User: The target is a peptidase from the Patescibacteria group: MTKFILHGGYPKHQNELNVSFYKEICRGLPDGGNVLVIHFARPDEEMAERFKGEKNRILEQANGRRITIVLASMGEFINQLKKADTVYIGGGNADKLMKTLKQFPDFGELVKGKVIAGSSAGAYVLSKYYHYASTNKIYEGLGLVPVRVICHYESDQFQTRDNPMELMKKYPNDLELVILRDHEWKTLLIP

The starting design is an 84-residue minibinder: MDPATRTYIVEVPLDDGTVRRITQTGAEIEALKRALDAADNDESPNAEALRQALKQLFNLTDKQLRELRANSGNPGARMRIIPV

Co-folded model of the target and the binder:
């Protein structure tokens, strides 16, 4: 069983939903466990600051466990994936994230049996189909989770030009529709 | 007093020990918080313009703006809000 955790966005905000998200990321993580943080959706110069924030939020929920948290790098990525018990994928530019992950065609196989969390663009790439607010269009993710996903649903910072649920109706398929507001998250277990 | 029109000092401490200060109303601070979030989200169509505006408003380097954006929602965020 692979455990996927899809998050609607802004995990950096201080609130109970985000605390519960990081608790769920850490659930079942063993003492001595390894966490891989992926920020390929961000420009290289932003990765260190993003990693620092994610590391701190994860450590706050480690509950005394000794865990190793590392930032993904292109040169070490396959080895880092093999070691990881839990993988976190940060948001940003979904197109950049998809292009980078597609350079590693074994990614889906290497994450089997792990805990995989993704926020915003990180949730998009794990899904089969996702809505992207800036273009107001539906795109195809890696399809590791057989769902259609909408993140940032009804966020105050985005004007919903078209109802993204109406766009998903015009894109018919039998896949579950997962709708996530900022800070909301959902777990899916995939055999 | 109406919090939206009350004046505050907004401070951004920098790594070199200096502090950037601006004066904002409560309403302007709420708009600033929304701008920081939108500047940090790639799905925002105005993200780059907002980043440049925030950089100019606080007189920050690119590195300093990246740190401010990344940490704006965390405990110990670099932005402090002080009533006048």
């Amino acid at each position: 069983m692979t455990k996927f955790i899809l998050h609607g966005g802004y995990p950096k905000h201080q609130n109970e939903l985000n605390v519960s998200f990081y608790k769920e990321i850490c659930r079942g993580l063993p003492d001595g466990g390894n966490v891989l943080v992926i920020h390929f959706a961000r420009p290289d110069e932003e990765m260190a600051e993003r990693f620092k924030g994610e590391k701190n939020r994860i450590l706050e929920q480690a509950n005394g466990r000794r865990i190793t948290i590392v930032l993904a790098s292109m040169g070490e990525f396959i080895n880092q994936l093999k070691k990881a018990d839990t993988v976190y994928i940060g948001g940003g530019n979904a197109d950049k994230l998809m292009k980078t992950l597609k350079q590693f065609p074994d990614f889906g196989e290497l994450v089997k049996g792990k805990v995989i969390a993704g926020s915003s663009a990180g949730a998009y790439v794990l899904s089969k189909y996702y809505h992207y607010a800036s273009t107001n269009k539906i795109y195809e993710g890696l399809g590791l989770v057989p769902v259609r996903v909408i993140c940032h649903y009804e966020s105050d910072q985005f004007q919903t030009r078209d109802n993204p649920m109406e766009l998903m109706k015009k894109y018919p398929n039998d896949l579950e529709l997962v709708i996530l507001r900022d800070h909301e998250w959902k777990t899916l277990l995939i055999p | 007093m109406d919090p939206a029109t009350r004046t505050y000092i907004v401070e951004v401490p920098l790594d070199d020990g200096t502090v950037r200060r601006i004066t904002q109303t409560g309403a302007e601070i709420e708009a600033l918080k929304r701008a920081l979030d939108a500047a940090d989200n790639d799905e925002s169509p105005n993200a780059e313009a907002l980043r440049q505006a925030l950089k100019q408003l606080f007189n920050l380097t690119d590195k300093q703006l990246r740190e401010l954006r990344a940490n704006s929602g965390n405990p110990g965020a670099r932005m402090r809000i002080i009533p006048v």

How does it sit on the target?

Advisor: All structures and binding outcomes here are computed, not measured. The binder's first helix and the following loop form one patch: Asp37 meets target Tyr10 and His13, Asp40 forms salt bridges with target Lys12, Arg42 and Arg50, Asn41 hydrogen-bonds to target Tyr10 and His152, and Glu43 reaches target Ser120 and Tyr124. Its third helix lies against the target helix bearing Glu45, Glu46, Glu49 and Arg50.

User: How would mutating binder Pro13 to Thr, Arg34 to Lys and Asn74 to Arg change engagement?

Advisor: They strengthen predicted engagement, and all three carry forward. The contacts don't explain why. Binder strand position 13 has no stable target contact, Lys34 grazes target Asp156 where arginine grazed Gln157, and loop residue Arg74 only brushes target Gln14 in this model.

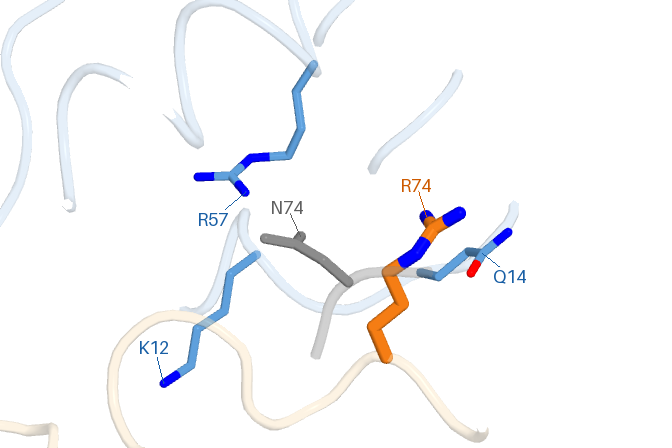
Binder Asn74 to Arg near target Lys12, Gln14 and Arg57, with the old side chain gray, the new one orange and the target's residues blue. In every panel, a dashed line is a polar contact in that particular model; the text follows the consensus of the predictions, so the two can differ.

User: Is adding Ala49 to Glu and Asn71 to His a downgrade from the best design so far?

Advisor: No, it is a predicted upgrade, and both mutations stay. On the third helix, His71 keeps asparagine's hydrogen bond to target Glu49 and also packs against it. The ring's broader surface may help, though binder position 49, which makes no lasting target contact, changes too.

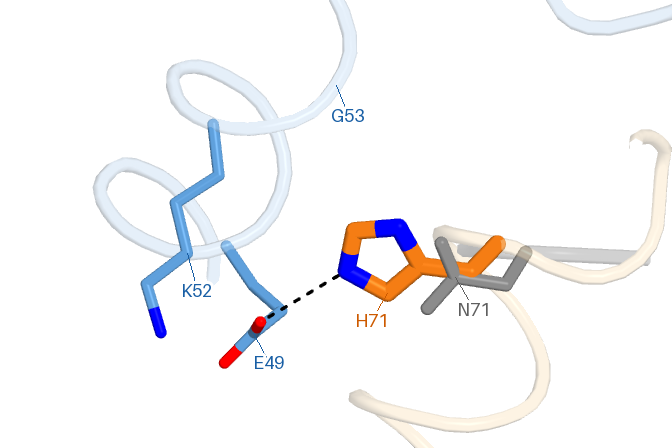
Binder Asn71 to His beside target Glu49, Lys52 and Gly53.

User: Hypothetically, would Ser44 to Met, Pro45 to Tyr and Arg69 to Leu make binding worse or better?

Advisor: Far worse, by prediction. Leu69 escapes arginine's like-charge neighbours, target Arg42 and Arg50, but gives up the salt bridge to target Glu46. Met44 adds packing against target Gln157, Tyr45 finds no steady partner, and binder Asn41 loses target His152 and Phe158. Either the lost charge pair or the disturbed loop could be responsible.

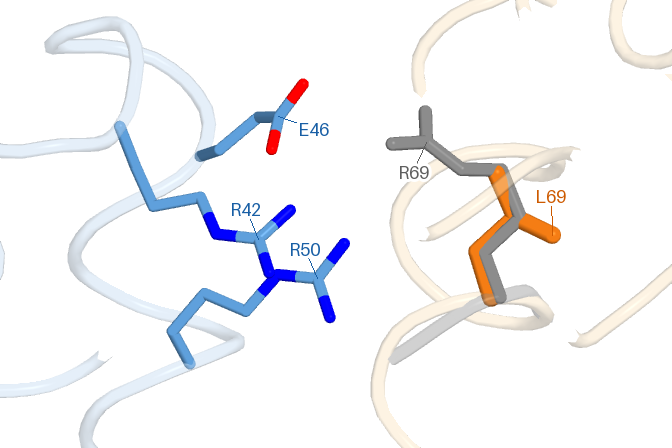
Binder Arg69 to Leu among target Arg42, Glu46 and Arg50.

User: Could Asn41 to Asp with Glu67 to Gln boost binding?

Advisor: No, predicted binding drops sharply. Asp41 keeps the hydrogen bond to target Tyr10 but loses the one to His152, perhaps because an amide can donate a hydrogen bond and a carboxylate cannot. Gln67 still rests against target Glu49, now without charge repulsion.

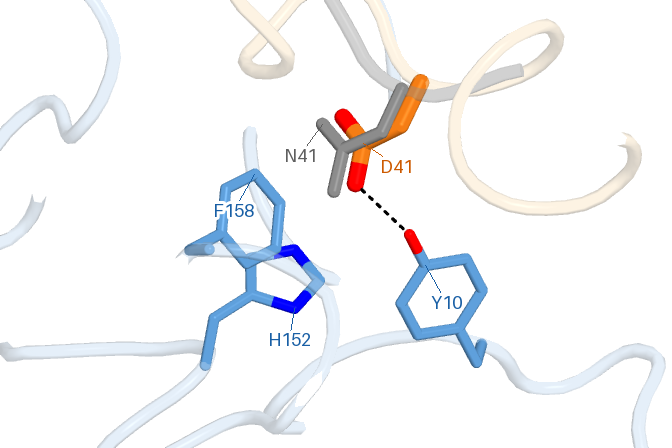
Binder Asn41 to Asp with target Tyr10, His152 and Phe158.

User: Categorise Glu43 to Gln with Pro75 to Tyr: affinity-enhancing, affinity-reducing or affinity-neutral.

Advisor: Strongly affinity-reducing in the model. Gln43 keeps the hydrogen bonds to target Ser120, Tyr124 and Ala133, but lacks the charge and the backbone link to target Ser134. Tyr75 loses proline's contact with target Gln14. The charge may matter, as may proline's stiffening of its loop.

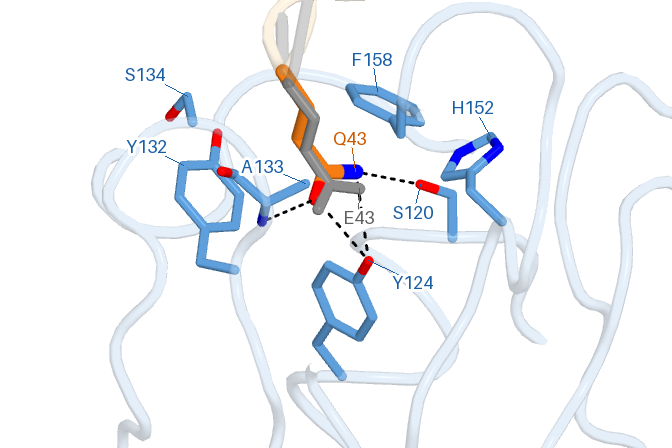
Binder Glu43 to Gln among target residues including Ser120, Tyr124, Ala133 and Ser134.

User: How would Asn41 to Phe, His71 to Asn and Arg74 to Asn change engagement?

Advisor: They greatly weaken predicted engagement. Phe41 lies against target His152 and Phe158 but cannot supply asparagine's hydrogen bonds. The reversions loosen position 71's hold on target Glu49 and remove a salt bridge to target Glu60 that Arg74 makes in the best design so far.

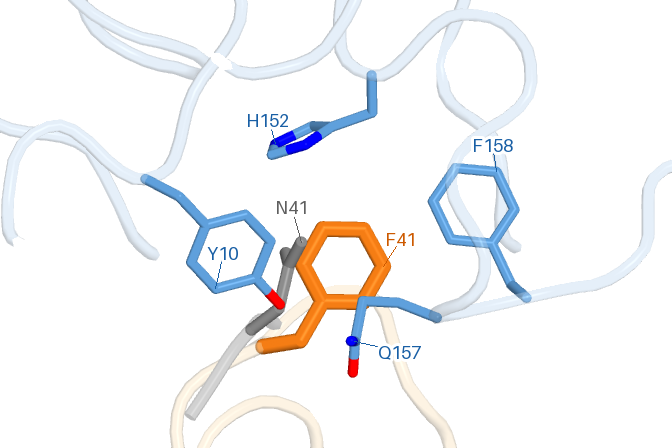
Binder Asn41 to Phe with target Tyr10, His152, Gln157 and Phe158.

User: Should Glu43 to Met with Pro45 to Trp be considered a downgrade?

Advisor: Yes, a large predicted downgrade. The variant cannot be placed reliably on the target, so its contacts are unknown. Methionine lacks the oxygens that glutamate offers target Ser120 and Tyr124, and tryptophan adds bulk where proline only skims target Phe158 and Gln159. Either might unseat the loop.

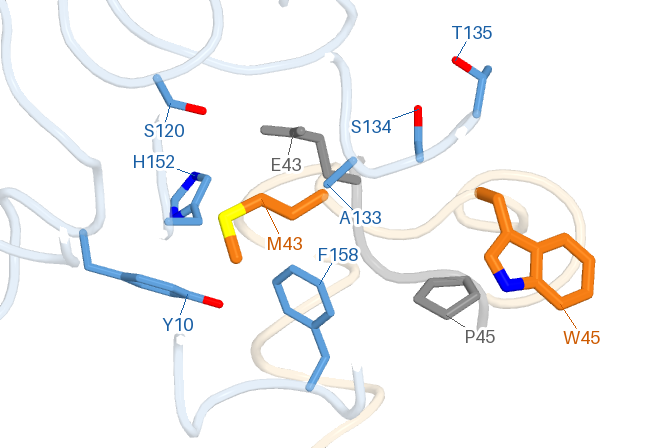
Binder Glu43 to Met and Pro45 to Trp near target residues including Ser120, Ala133 and Phe158.

User: Would Glu67 to Leu and Gly73 to Ala make binding worse or better?

Advisor: Much worse, as modelled. Leu67 leaves target Glu49 and merely grazes Glu45, while Ala73 loses glycine's backbone hydrogen bond with target Gln14. Glycine may permit a loop shape that other residues resist.

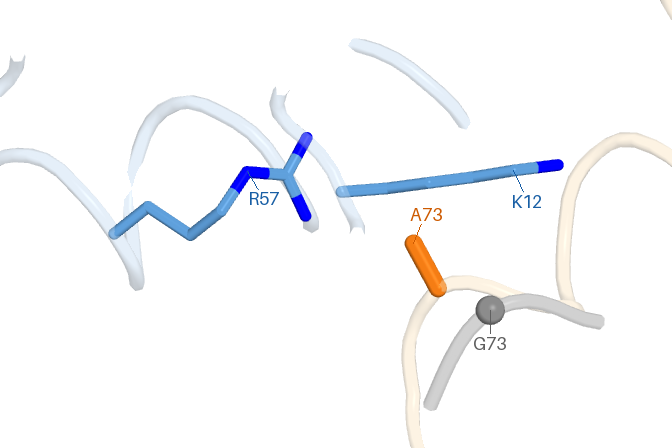
Binder Gly73 to Ala near target Lys12 and Arg57, with the old binder laid onto the new pose.

User: Could Asn41 to Asp with Ala70 to Leu boost binding?

Advisor: No, binding is expected to fall. Asp41 again loses the hydrogen bond to target His152. Leu70 keeps alanine's packing against target Glu49 and Arg50 and adds Glu46, while binder Asp40 loses its salt bridge to target Arg42. The setback is smaller than with the earlier Asp41 variant, but the differing partner mutations leave leucine's own effect unclear.

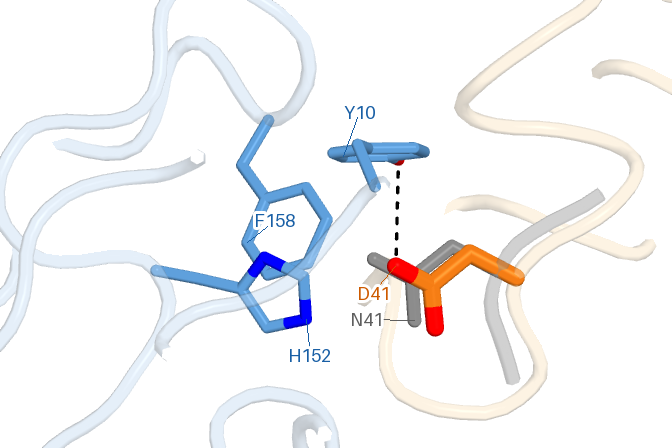
Binder Asn41 to Asp beside target Tyr10, His152 and Phe158.

User: How would you categorise the effect of Asn41 to Ser with Glu67 to Tyr on affinity?

Advisor: It greatly reduces computed affinity. Ser41 touches target Phe158 but bonds to neither Tyr10 nor His152, plausibly because it is too short. Tyr67 still lies against target Glu49. Elsewhere, binder Asp15 and Asp37 lose their respective salt bridges to target Lys52 and Lys12.

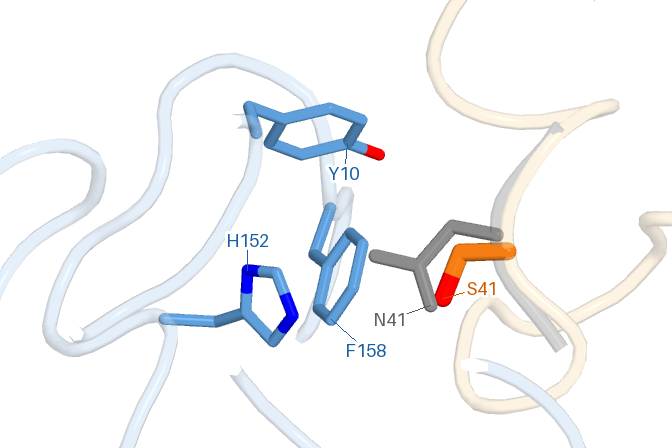
Binder Asn41 to Ser with target Tyr10, His152 and Phe158.

User: What would Asn41 to Thr, Pro45 to Gly and Ala70 to Pro do to engagement?

Advisor: They weaken predicted engagement severely, leaving no trustworthy pose to explain it. On chemical grounds, threonine lacks the amide that reaches target Tyr10 and His152, glycine loosens the loop, and proline could distort the third helix where it meets target Glu49 and Arg50.

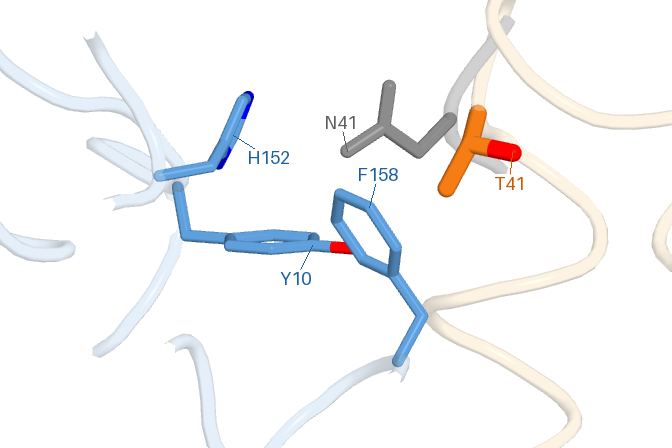
Binder Asn41 to Thr near target Tyr10, His152 and Phe158, with the variant laid onto the earlier design's pose.

User: Is Glu43 to Asp with Gly73 to Asp a downgrade?

Advisor: Yes, a steep one in the predictions. Asp43 keeps the charge and the bond to target Tyr124 but, one carbon shorter, misses Ser120. Asp73 gains a salt bridge with target Arg57 and contact with Lys12 yet, like alanine, loses the backbone bond to Gln14. Reach at 43 or loop shape at 73 may outweigh a new charge pair.

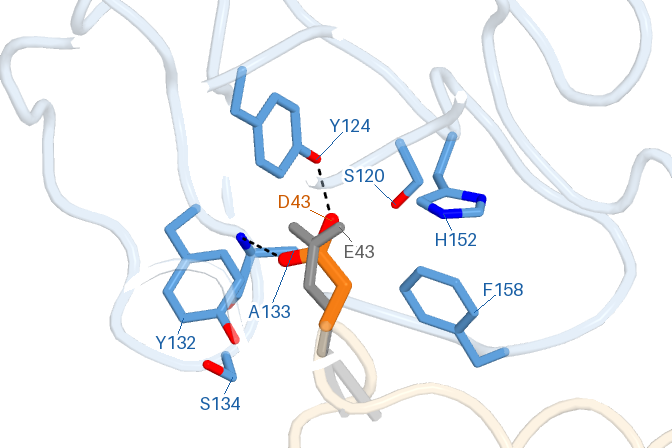
Binder Glu43 to Asp among target residues including Ser120, Tyr124, Tyr132 and His152.

User: Hypothetically, would Asp37 to Glu and Ala77 to Glu make binding worse or better?

Advisor: Better, by prediction, making this the best design so far. On the first helix, Glu37 keeps aspartate's contacts with target Tyr10, Lys12, His13 and Gln157, while loop residue Glu77 has no stable target partner. Binder Arg74 settles against target Lys12 and Gln14 and bonds to Lys12's backbone, though backbone bonds from binder Asp40 and Glu43 to target Arg42 and Ser134 disappear. These mixed shifts give no clear cause.

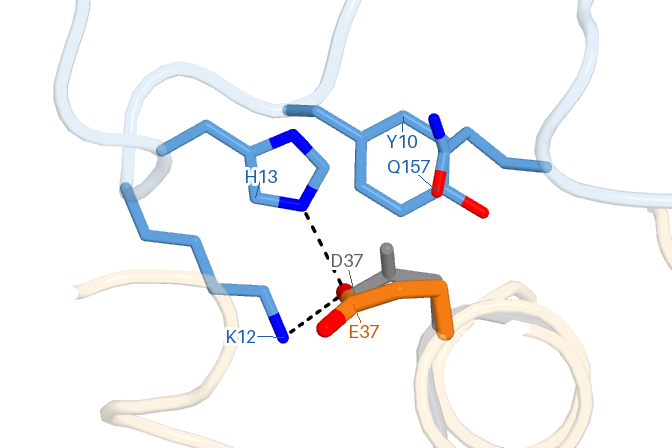
Binder Asp37 to Glu with target Tyr10, Lys12, His13 and Gln157.

User: Could adding Ala38 to Leu, Asp40 to Ser and Arg74 to Ile boost binding?

Advisor: No, modelled binding falls steeply, and the pose becomes uncertain. Serine cannot replace Asp40's salt bridges to target Lys12, Arg42 and Arg50, nor isoleucine Arg74's bridge to target Glu60. Leucine might also crowd target Phe158, where Ala38 fits.

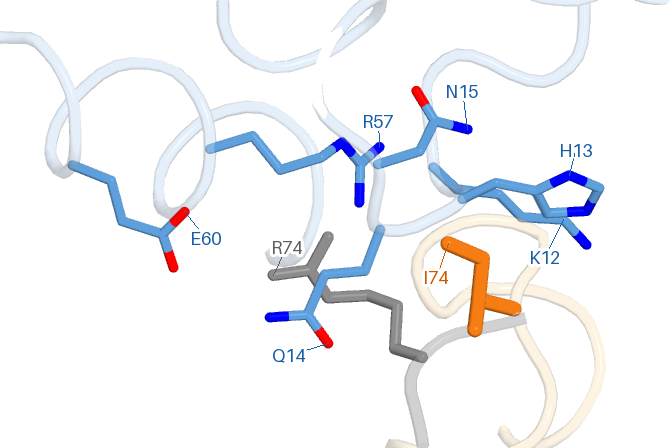
Binder Arg74 to Ile near target residues including Lys12, Gln14 and Glu60, with the variant laid onto the earlier design's pose.

User: Categorise Glu43 to Ser with Glu67 to Gln: does it enhance affinity, reduce it or leave it level?

Advisor: It sharply reduces predicted affinity, and no dependable placement emerges. Serine probably cannot span the distance to target Tyr124 and Ala133 as glutamate does, but Gln67, also present in an earlier losing variant, may contribute.

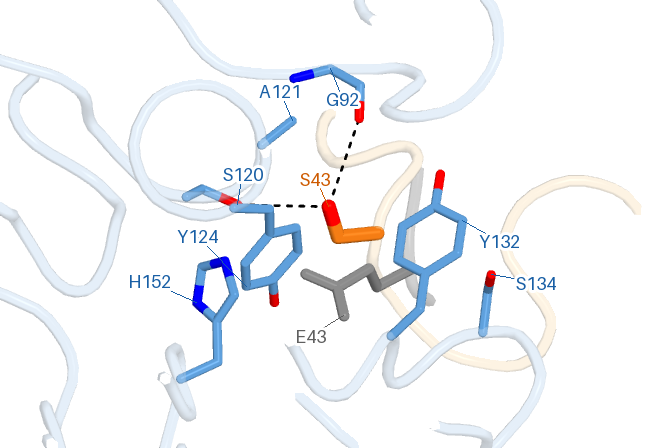
Binder Glu43 to Ser near target residues including Ser120, Tyr124 and Tyr132.

User: How would Asp42 to Phe and Pro45 to Phe change engagement?

Advisor: Predicted engagement is far weaker, with the binder's position unresolved. In the best design so far, Asp42 nestles against target Gly92 and Asn93 and bonds to Asn93's backbone, while Pro45 just brushes target Gln159. Large nonpolar rings may fit poorly there or reshape the loop.

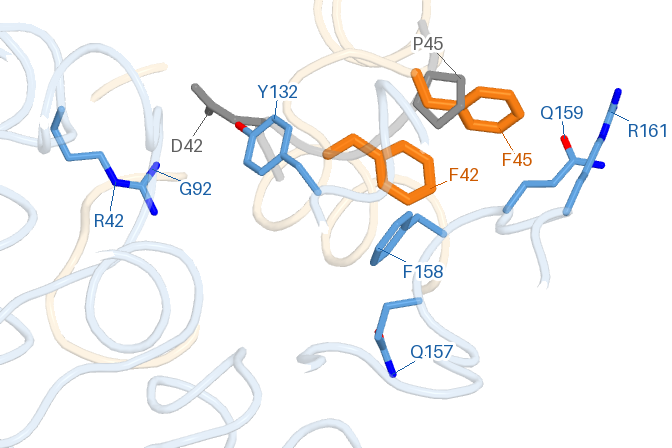
Binder Asp42 to Phe and Pro45 to Phe near target residues including Gly92, Phe158 and Gln159, with the variant laid onto the earlier design's pose.

User: Which design is best overall?

Advisor: The one combining Pro13 to Thr, Arg34 to Lys, Asp37 to Glu, Ala49 to Glu, Asn71 to His, Asn74 to Arg and Ala77 to Glu. It is predicted to bind far better than the start, with a confidently modelled interface.

Its sequence is: MDPATRTYIVEVTLDDGTVRRITQTGAEIEALKKALEAADNDESPNAEELRQALKQLFNLTDKQLRELRAHSGRPGERMRIIPV

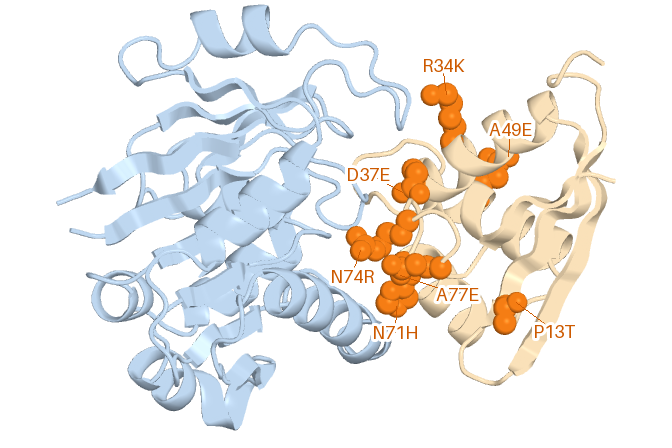
The whole final complex, with the target pale blue, the binder pale orange and side chains that differ from the start as orange spheres.

User: What does this target want from a binder?

Advisor: The predictions favor a closely fitted polar stretch at binder positions 37 to 43. That means Glu37 against target Tyr10, Lys12 and His13; Asp40 facing target Lys12, Arg42 and Arg50; Asn41's amide linking target Tyr10 and His152; compact Asp42 beside target Asn93; and the long, acidic Glu43 reaching target Tyr124 and Ala133.

On the binder's third helix and following loop, they favor Arg69 paired with target Glu46, His71 against target Glu49, Gly73 and Pro75 beside target Gln14, and Arg74 paired with target Glu60.

They disfavor variants that replace binder Asn41, Glu43 or Gly73, even conservatively, swap Pro45 for an aromatic residue or glycine, or strip the charge from salt-bridging positions. No variant relieving the repulsion between binder Glu67 and target Glu49 comes out ahead either. Because every variant combines mutations, each single-position preference remains an inference.